The target is the phage gp6-like head-tail connector protein from Eubacteriales.

Target sequence: MEKLLENVKAELGITINDELIDKNITLKINAVKGYLENGGAKIDINNISGETLSCIAIGVNDLLNNKAGETKFSPAFNMLAMQICRR

Starting minibinder: SEEEREARRFNIGFLVVRAANAMERKGEESARELFRAAGLSEKVTDQLIEVARKVAEDPDISAAEILALVDEVLRNN

A model of the two together, with the target as the first chain:
């Protein structure tokens, strides 16, 4: 998880090291990962492809930009999700 | 708007992939429940179930091909 968190932060341009921010991002990473797995993706956090990393990062960004109680994923996320979930 | 329509097409595209996975693991009724929960009519649901079946049966189908099939369903409804 630590490497995935750092890679997602790098993809999003987040340079801040803060315990509360990092916990929030980790919760969103886990939510996006679970959503992809419900779509059929098989994700090994110790061996993540660049496509899967990009998909997770976009999904986390989408969740960070949503209003409270709103879950709306961008076209970019849904496109990558379709590709990843096909196996 | 055009942006909202485009976003909806991609959202339904991934919904079809989710339905294909549900169909393979839990059966067709689980896939239908996904489409109903998204607010889609029974007529559209019937047509998207056939798209999901194609996705489940064709491991080489691309995201672009899935979207083209979704577009055809939406154009006809």
């Amino acid at each position: 998880m630590e490497k995935l968190l750092e890679n997602v932060k790098a993809e999003l341009g987040i340079t801040i090291n803060d315990e509360l921010i990092d916990k929030n991002i980790t919760l969103k990473i886990n939510a996006v990962k679970g959503y992809l797995e419900n779509g059929g993706a098989k994700i090994d956090i110790n061996n993540i492809s660049g496509e899967t990393l990009s998909c997770i990062a976009i999904g986390v960004n989408d969740l960070l930009n949503n209003k409270a109680g709103e879950t709306k994923f961008s076209p970019a996320f849904n496109m990558l999700a379709m590709q990843i979930c096909r196996r | 708007s055009e942006e909202e329509r485009e976003a909806r097409r991609f959202n339904i595209g991934f919904l079809v992939v989710r339905a294909a996975n549900a169909m393979e693991r839990k059966g067709e009724e689980s896939a239908r429940e996904l489409f109903r929960a998204a607010g889609l009519s029974e007529k559209v649901t019937d047509q998207l179930i056939e798209v999901a079946r194609k996705v489940a049966e064709d491991p080489d189908i691309s995201a672009a091909e899935i979207l083209a099939l979704v577009d055809e369903v939406l154009r006809n409804n």

All structures and effects on binding described here are computed rather than measured, and they may be mistaken.

## Trial 1: position 66

What happens with leucine in place of Ile66, in the binder's fourth helix? Predicted affinity falls. The side chain stays hydrophobic and only its branch point moves. Neither version can be placed reliably on the target, so contacts offer no explanation, and the starting design remains the parent sequence.

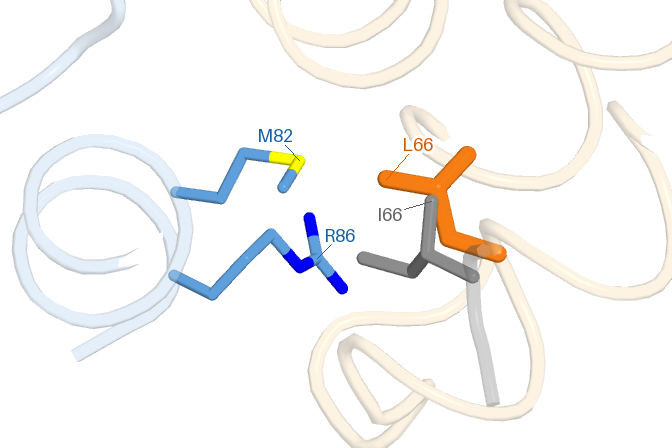
Leucine in place of Ile66 near target Met82 and Arg86, with the old side chain gray, the new one orange and target residues blue. These views use one predicted model apiece and draw its polar contacts as dashes; the text follows the consensus of the predictions, so the two can differ.

## Trial 2: positions 13 and 21

How does the first helix take asparagine in place of Gly13 and aspartate in place of Asn21? The pair is expected to reduce affinity. One mutation adds a polar side chain and the other a negative charge, but with the binding mode still uncertain, the cause is unclear. Both are dropped.

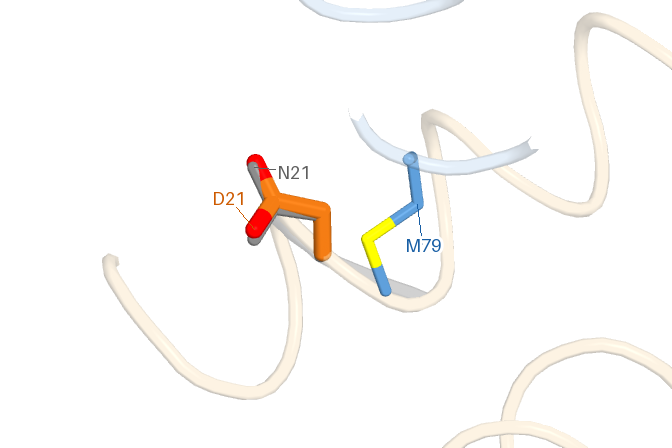
Aspartate in place of Asn21, with target Met79 and the old binder laid onto the new pose.

## Trial 3: positions 10 and 61

What about alanine in place of Phe10, in the first helix, with methionine in place of Ile61, in a loop? Predicted affinity rises, and a credible binding mode appears. Ala10 rests against target Pro75 and Met79, while the backbone of Met61 hydrogen bonds to target Arg86. A methyl group may let the helix approach where a phenyl ring would not fit, though this trial cannot separate the mutations. Both enter the parent sequence.

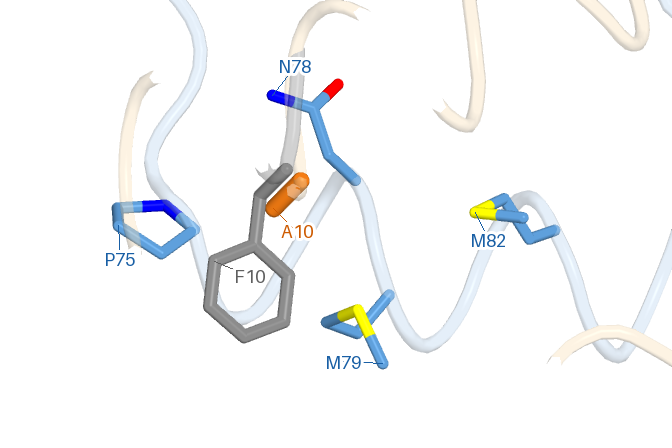
Alanine in place of Phe10, with target Pro75, Asn78, Met79 and Met82.

## Trial 4: position 18

Which way does methionine in place of Arg18, in the first helix, move the design? It is expected to enhance affinity. Arginine lies against target Tyr35 and hydrogen bonds to it. Methionine gives up that bond, keeps the packing and also reaches target Asn38. A flexible, uncharged chain may be easier to bury beside the aromatic ring than a charged one. Met18 is carried forward.

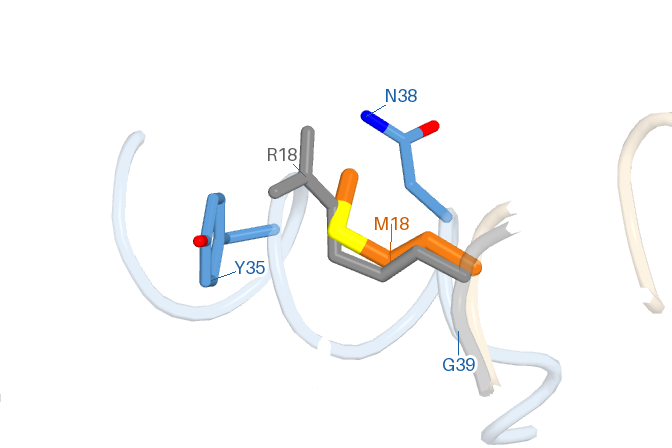
Methionine in place of Arg18, with target Tyr35, Asn38 and Gly39.

## Trial 5: positions 10 and 67

What follows from serine in place of Ala10 and, in the fourth helix, histidine in place of Leu67? Predicted affinity falls sharply, and the parent sequence stands. There, Ala10 meets target Pro75 and Met79, and Leu67 covers target Met79 and Met82, whereas the variant has no dependable placement. Both mutations bring polar groups to a nonpolar patch, so either could be responsible.

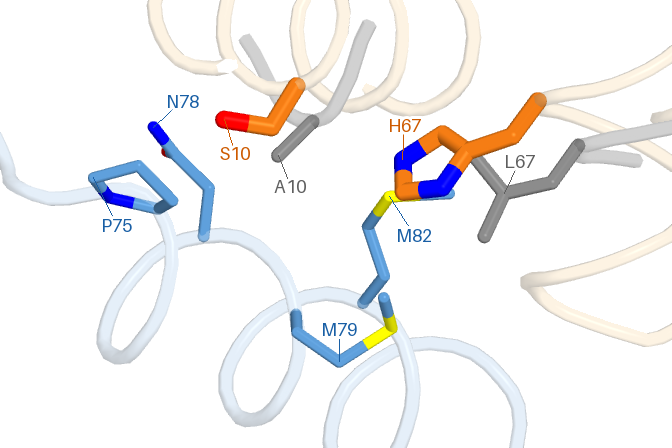
Serine in place of Ala10 and histidine in place of Leu67, with target Pro75, Asn78, Met79 and Met82.

## Trial 6: position 63

How does histidine in place of Ala63, in the fourth helix, fare? A large loss of affinity is predicted. Alanine nestles against target Met82 and Gln83, but with histidine the complex is no longer well defined. The ring is probably too bulky or too polar for this spot, and alanine stays.

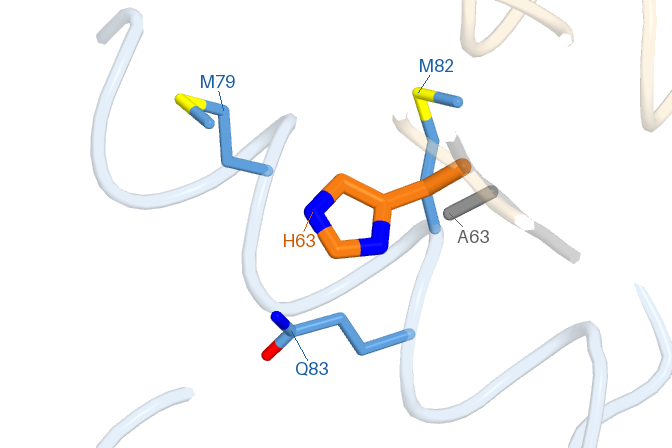
Histidine in place of Ala63, with target Met79, Met82 and Gln83.

## Trial 7: position 61

What does aspartate in place of Met61 do in the loop? It is expected to reduce affinity and is set aside. Although its charge complements target Arg86, aspartate only grazes that residue, and the backbone hydrogen bond disappears. Binder Ala63 also loses target Gln83, and binder Ile66 loses target Met82, suggesting that the loop helps position the fourth helix.

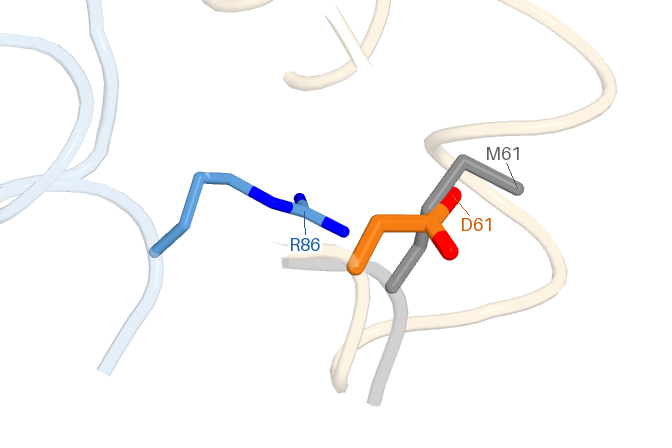
Aspartate in place of Met61, with target Arg86.

## Trial 8: position 61 again

And isoleucine in place of Met61, restoring the starting residue? Predicted affinity falls. The backbone bond to target Arg86 gives way to a glancing contact, and binder Ala63 leaves target Gln83, although binder Val55 gains packing against Arg86. This reversal shows that methionine contributes in its own right, perhaps because an unbranched chain lets the loop backbone face the arginine. Met61 stays.

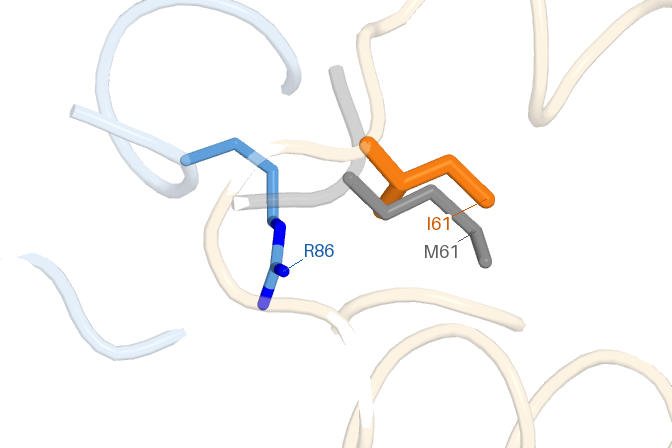
Isoleucine in place of Met61, with target Arg86.

## Trial 9: positions 61 and 67

What comes of tryptophan in place of Met61 together with lysine in place of Leu67? These mutations are expected to reduce affinity, and neither is kept. Trp61 lacks the backbone bond and scarcely reaches target Arg86, while Lys67 retains target Met79 but loses Met82. Binder Ala10 also parts from Met79.

Elsewhere, binder Glu6 and Val55 gain packing against target Pro75 and Arg86 respectively, and binder Asn11 hydrogen bonds to target Tyr35. These additions apparently do not repay the losses.

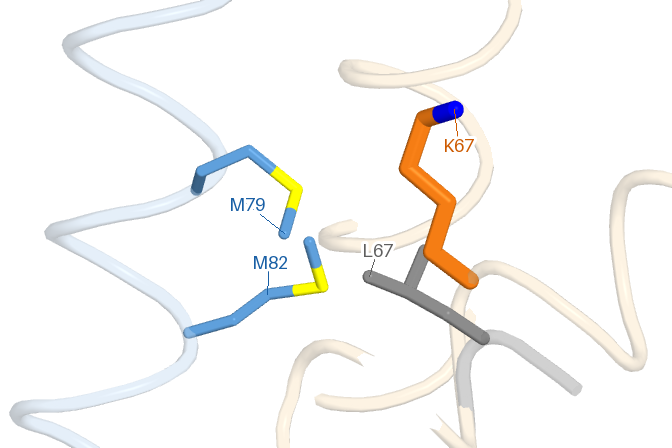
Lysine in place of Leu67, with target Met79 and Met82.

## Trial 10: positions 14 and 61

Where does isoleucine in place of both Phe14 and Met61 leave the design? Predicted affinity drops steeply. In the parent sequence, which is retained, Phe14 reaches from the first helix to target Tyr35, Gly39, Asn78, Ala81, Met82 and Cys85. The variant finds no convincing position. Isoleucine may be too short to span that site, but the loop mutation is already unfavorable alone and may share the blame.

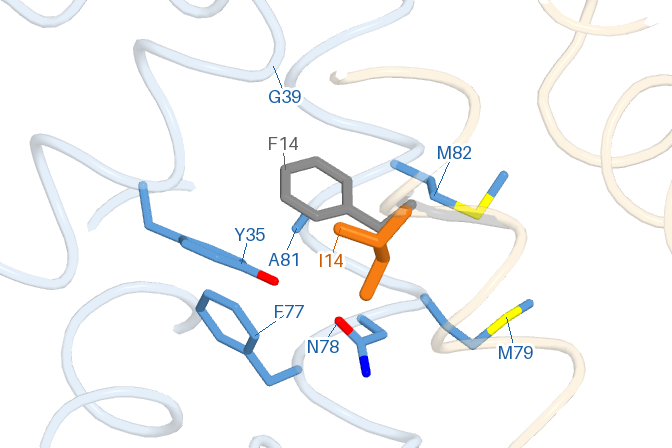
Isoleucine in place of Phe14, laid onto the earlier pose, with target residues including Tyr35, Asn78, Ala81 and Met82.

## Trial 11: positions 17 and 60

How about proline in place of Val17, in the first helix, and asparagine in place of Asp60, in the loop? The pair is expected to reduce affinity greatly and is discarded. Val17 sits against target Gly39, Met82 and Arg86, while Asp60 merely brushes Arg86. The variant's interface is unresolved. Proline, lacking the amide hydrogen that a helix needs, is the likelier cause, though it is not tested alone.

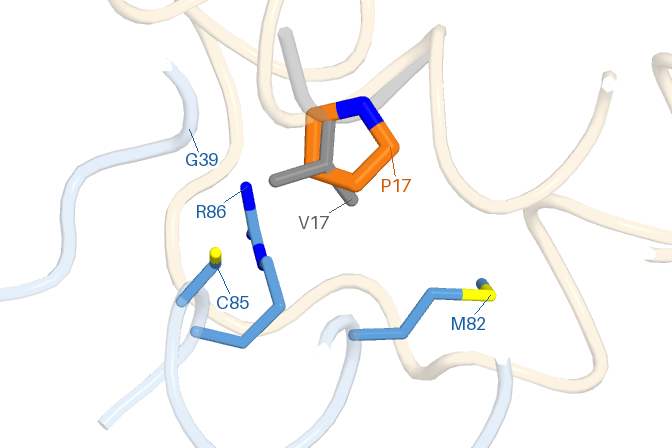
Proline in place of Val17, with target Gly39, Met82, Cys85 and Arg86.

## Trial 12: positions 14 and 18

What is the effect of leucine in place of Phe14 with arginine in place of Met18? Predicted affinity falls a long way, leaving the parent sequence unchanged. No trustworthy arrangement replaces the broad contacts of Phe14 or the packing of Met18 against target Tyr35 and Asn38. Arginine undoes an earlier gain, and leucine may lack the ring's reach, but their shares are unknown.

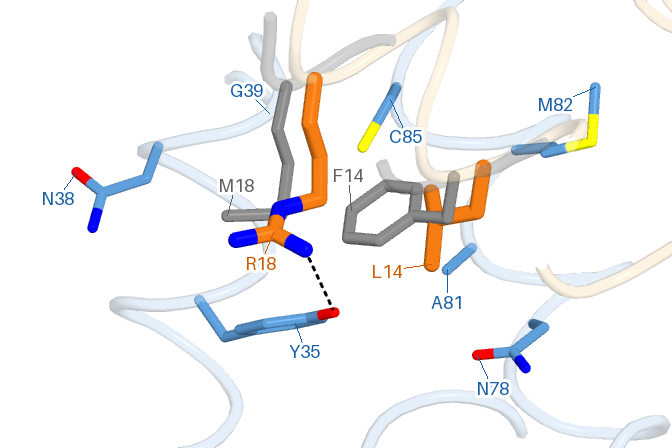
Leucine in place of Phe14 and arginine in place of Met18, with target residues including Tyr35, Asn38, Asn78 and Met82.

## Trial 13: positions 14 and 37

What happens with lysine in place of Phe14 and, in the second helix, serine in place of Ala37? Predicted affinity rises, and both join the parent sequence. Lys14 touches less of the target than the ring does, but it lies along target Tyr35, Asn78 and Ala81 and hydrogen bonds to Tyr35 and Asn78. Its long chain seems to supply packing while delivering an amine to polar partners.

Nearby, binder Val17 trades target Gly39 for Cys85, Met18 trades target Asn38 for Gly39, and binder Asn21 moves its hydrogen bond from the backbone of Asn38 to that of Gly39. Position 37 makes no lasting target contact before or after, so lysine is the more plausible contributor, although no variant isolates it.

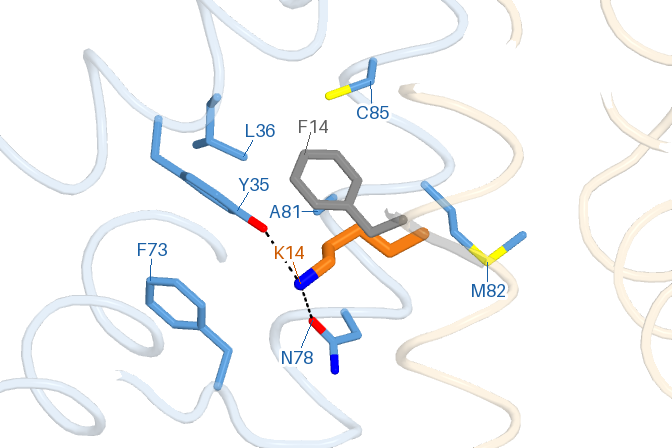
Lysine in place of Phe14, with target residues including Tyr35, Asn78, Ala81 and Met82.

## Trial 14: positions 14 and 21

How does the binder respond to glutamate in place of both Lys14 and Asn21? This is expected to reduce affinity severely, so neither mutation stays. In the parent sequence, Lys14 bonds to target Tyr35 and Asn78, while Asn21 bonds to the backbone of target Gly39 and Cys85 and touches Gly40. The variant cannot be positioned with confidence. A likely reason is that charged glutamate cannot donate hydrogen bonds as lysine and asparagine do.

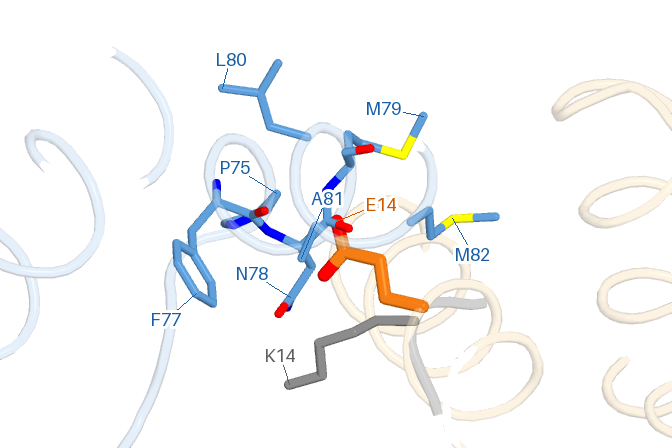
Glutamate in place of Lys14, laid onto the earlier pose, with target residues including Asn78, Ala81 and Met82.

## Trial 15: position 3

What does alanine in place of Glu3, early in the first helix, bring? Predicted affinity is essentially unchanged. Neither side chain engages the target consistently, which may be why removing the charge matters so little. The parent sequence keeps Glu3.

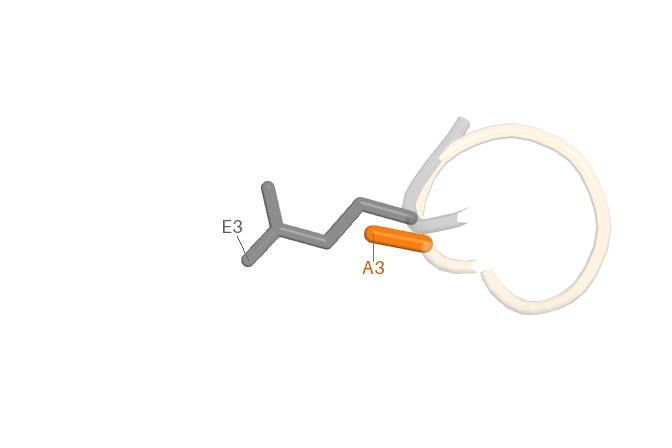
Alanine in place of Glu3, with no target residue close enough to be drawn.

## Trial 16: positions 11 and 30

And what of glutamate in place of Asn11, in the first helix, with alanine in place of Ser30, in the second? Affinity is expected to stay about level. Asn11 skims target Asn78, and glutamate makes similarly faint contact with target Lys72 and Asn78. Position 30 has no persistent target partner either way. Neither mutation is adopted.

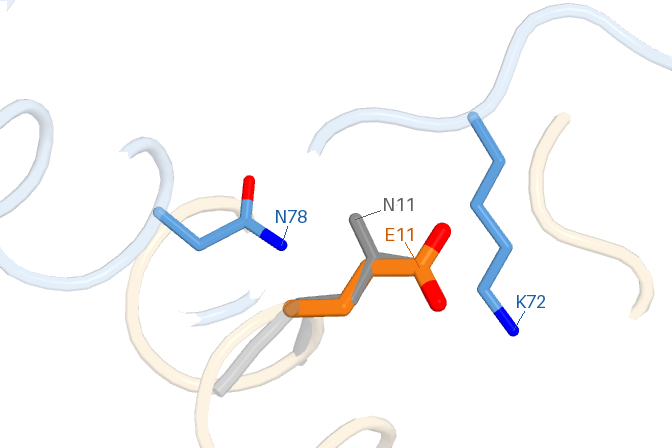
Glutamate in place of Asn11, with target Lys72 and Asn78.

## What the predictions favor

The best design comes from trial 13 and carries Ala10, Lys14, Met18, Ser37 and Met61. Its predicted affinity is far above that of the start, and its interface is modelled with confidence.

Final sequence: SEEEREARRANIGKLVVMAANAMERKGEESARELFRSAGLSEKVTDQLIEVARKVAEDPDMSAAEILALVDEVLRNN

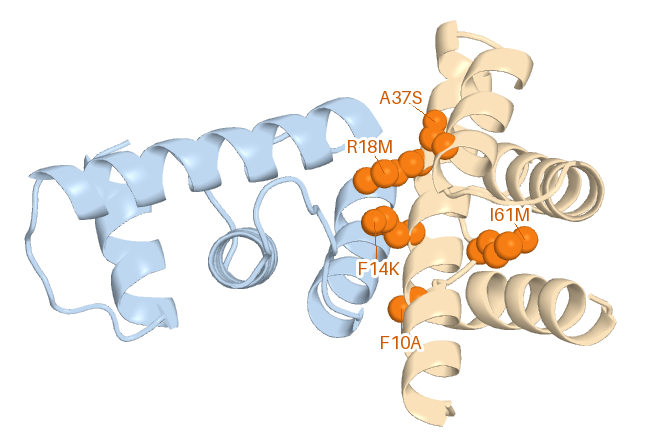
The whole final complex, with the target pale blue, the binder pale orange and side chains that differ from the start as orange spheres.

Along the binder's first helix, the predictions favor a small nonpolar residue at position 10 against target Pro75 and Met79, and a long hydrogen bond donor at 14 for target Tyr35 and Asn78. Hydrophobic Val17 meets target Met82, Cys85 and Arg86, and flexible, uncharged Met18 lies beside Tyr35. Farther along, binder Asn21 and Arg25 offer polar groups to the target's backbone.

Target Arg86 is held by the backbone of binder Val55, Asp58, Pro59 and Met61, with methionine the best residue tried at 61. In the fourth helix, hydrophobic Ile66 and Leu67 cover the patch around target Met79 and Met82, and small alanine is preferred to histidine at 63.

The predictions argue against replacing Met61, putting leucine at 66 or restoring arginine at 18. With less certainty, because those mutations come in pairs, they also disfavor polar residues at 10 and 67, branched aliphatic residues at 14, acids at 14 and 21, and proline within the first helix.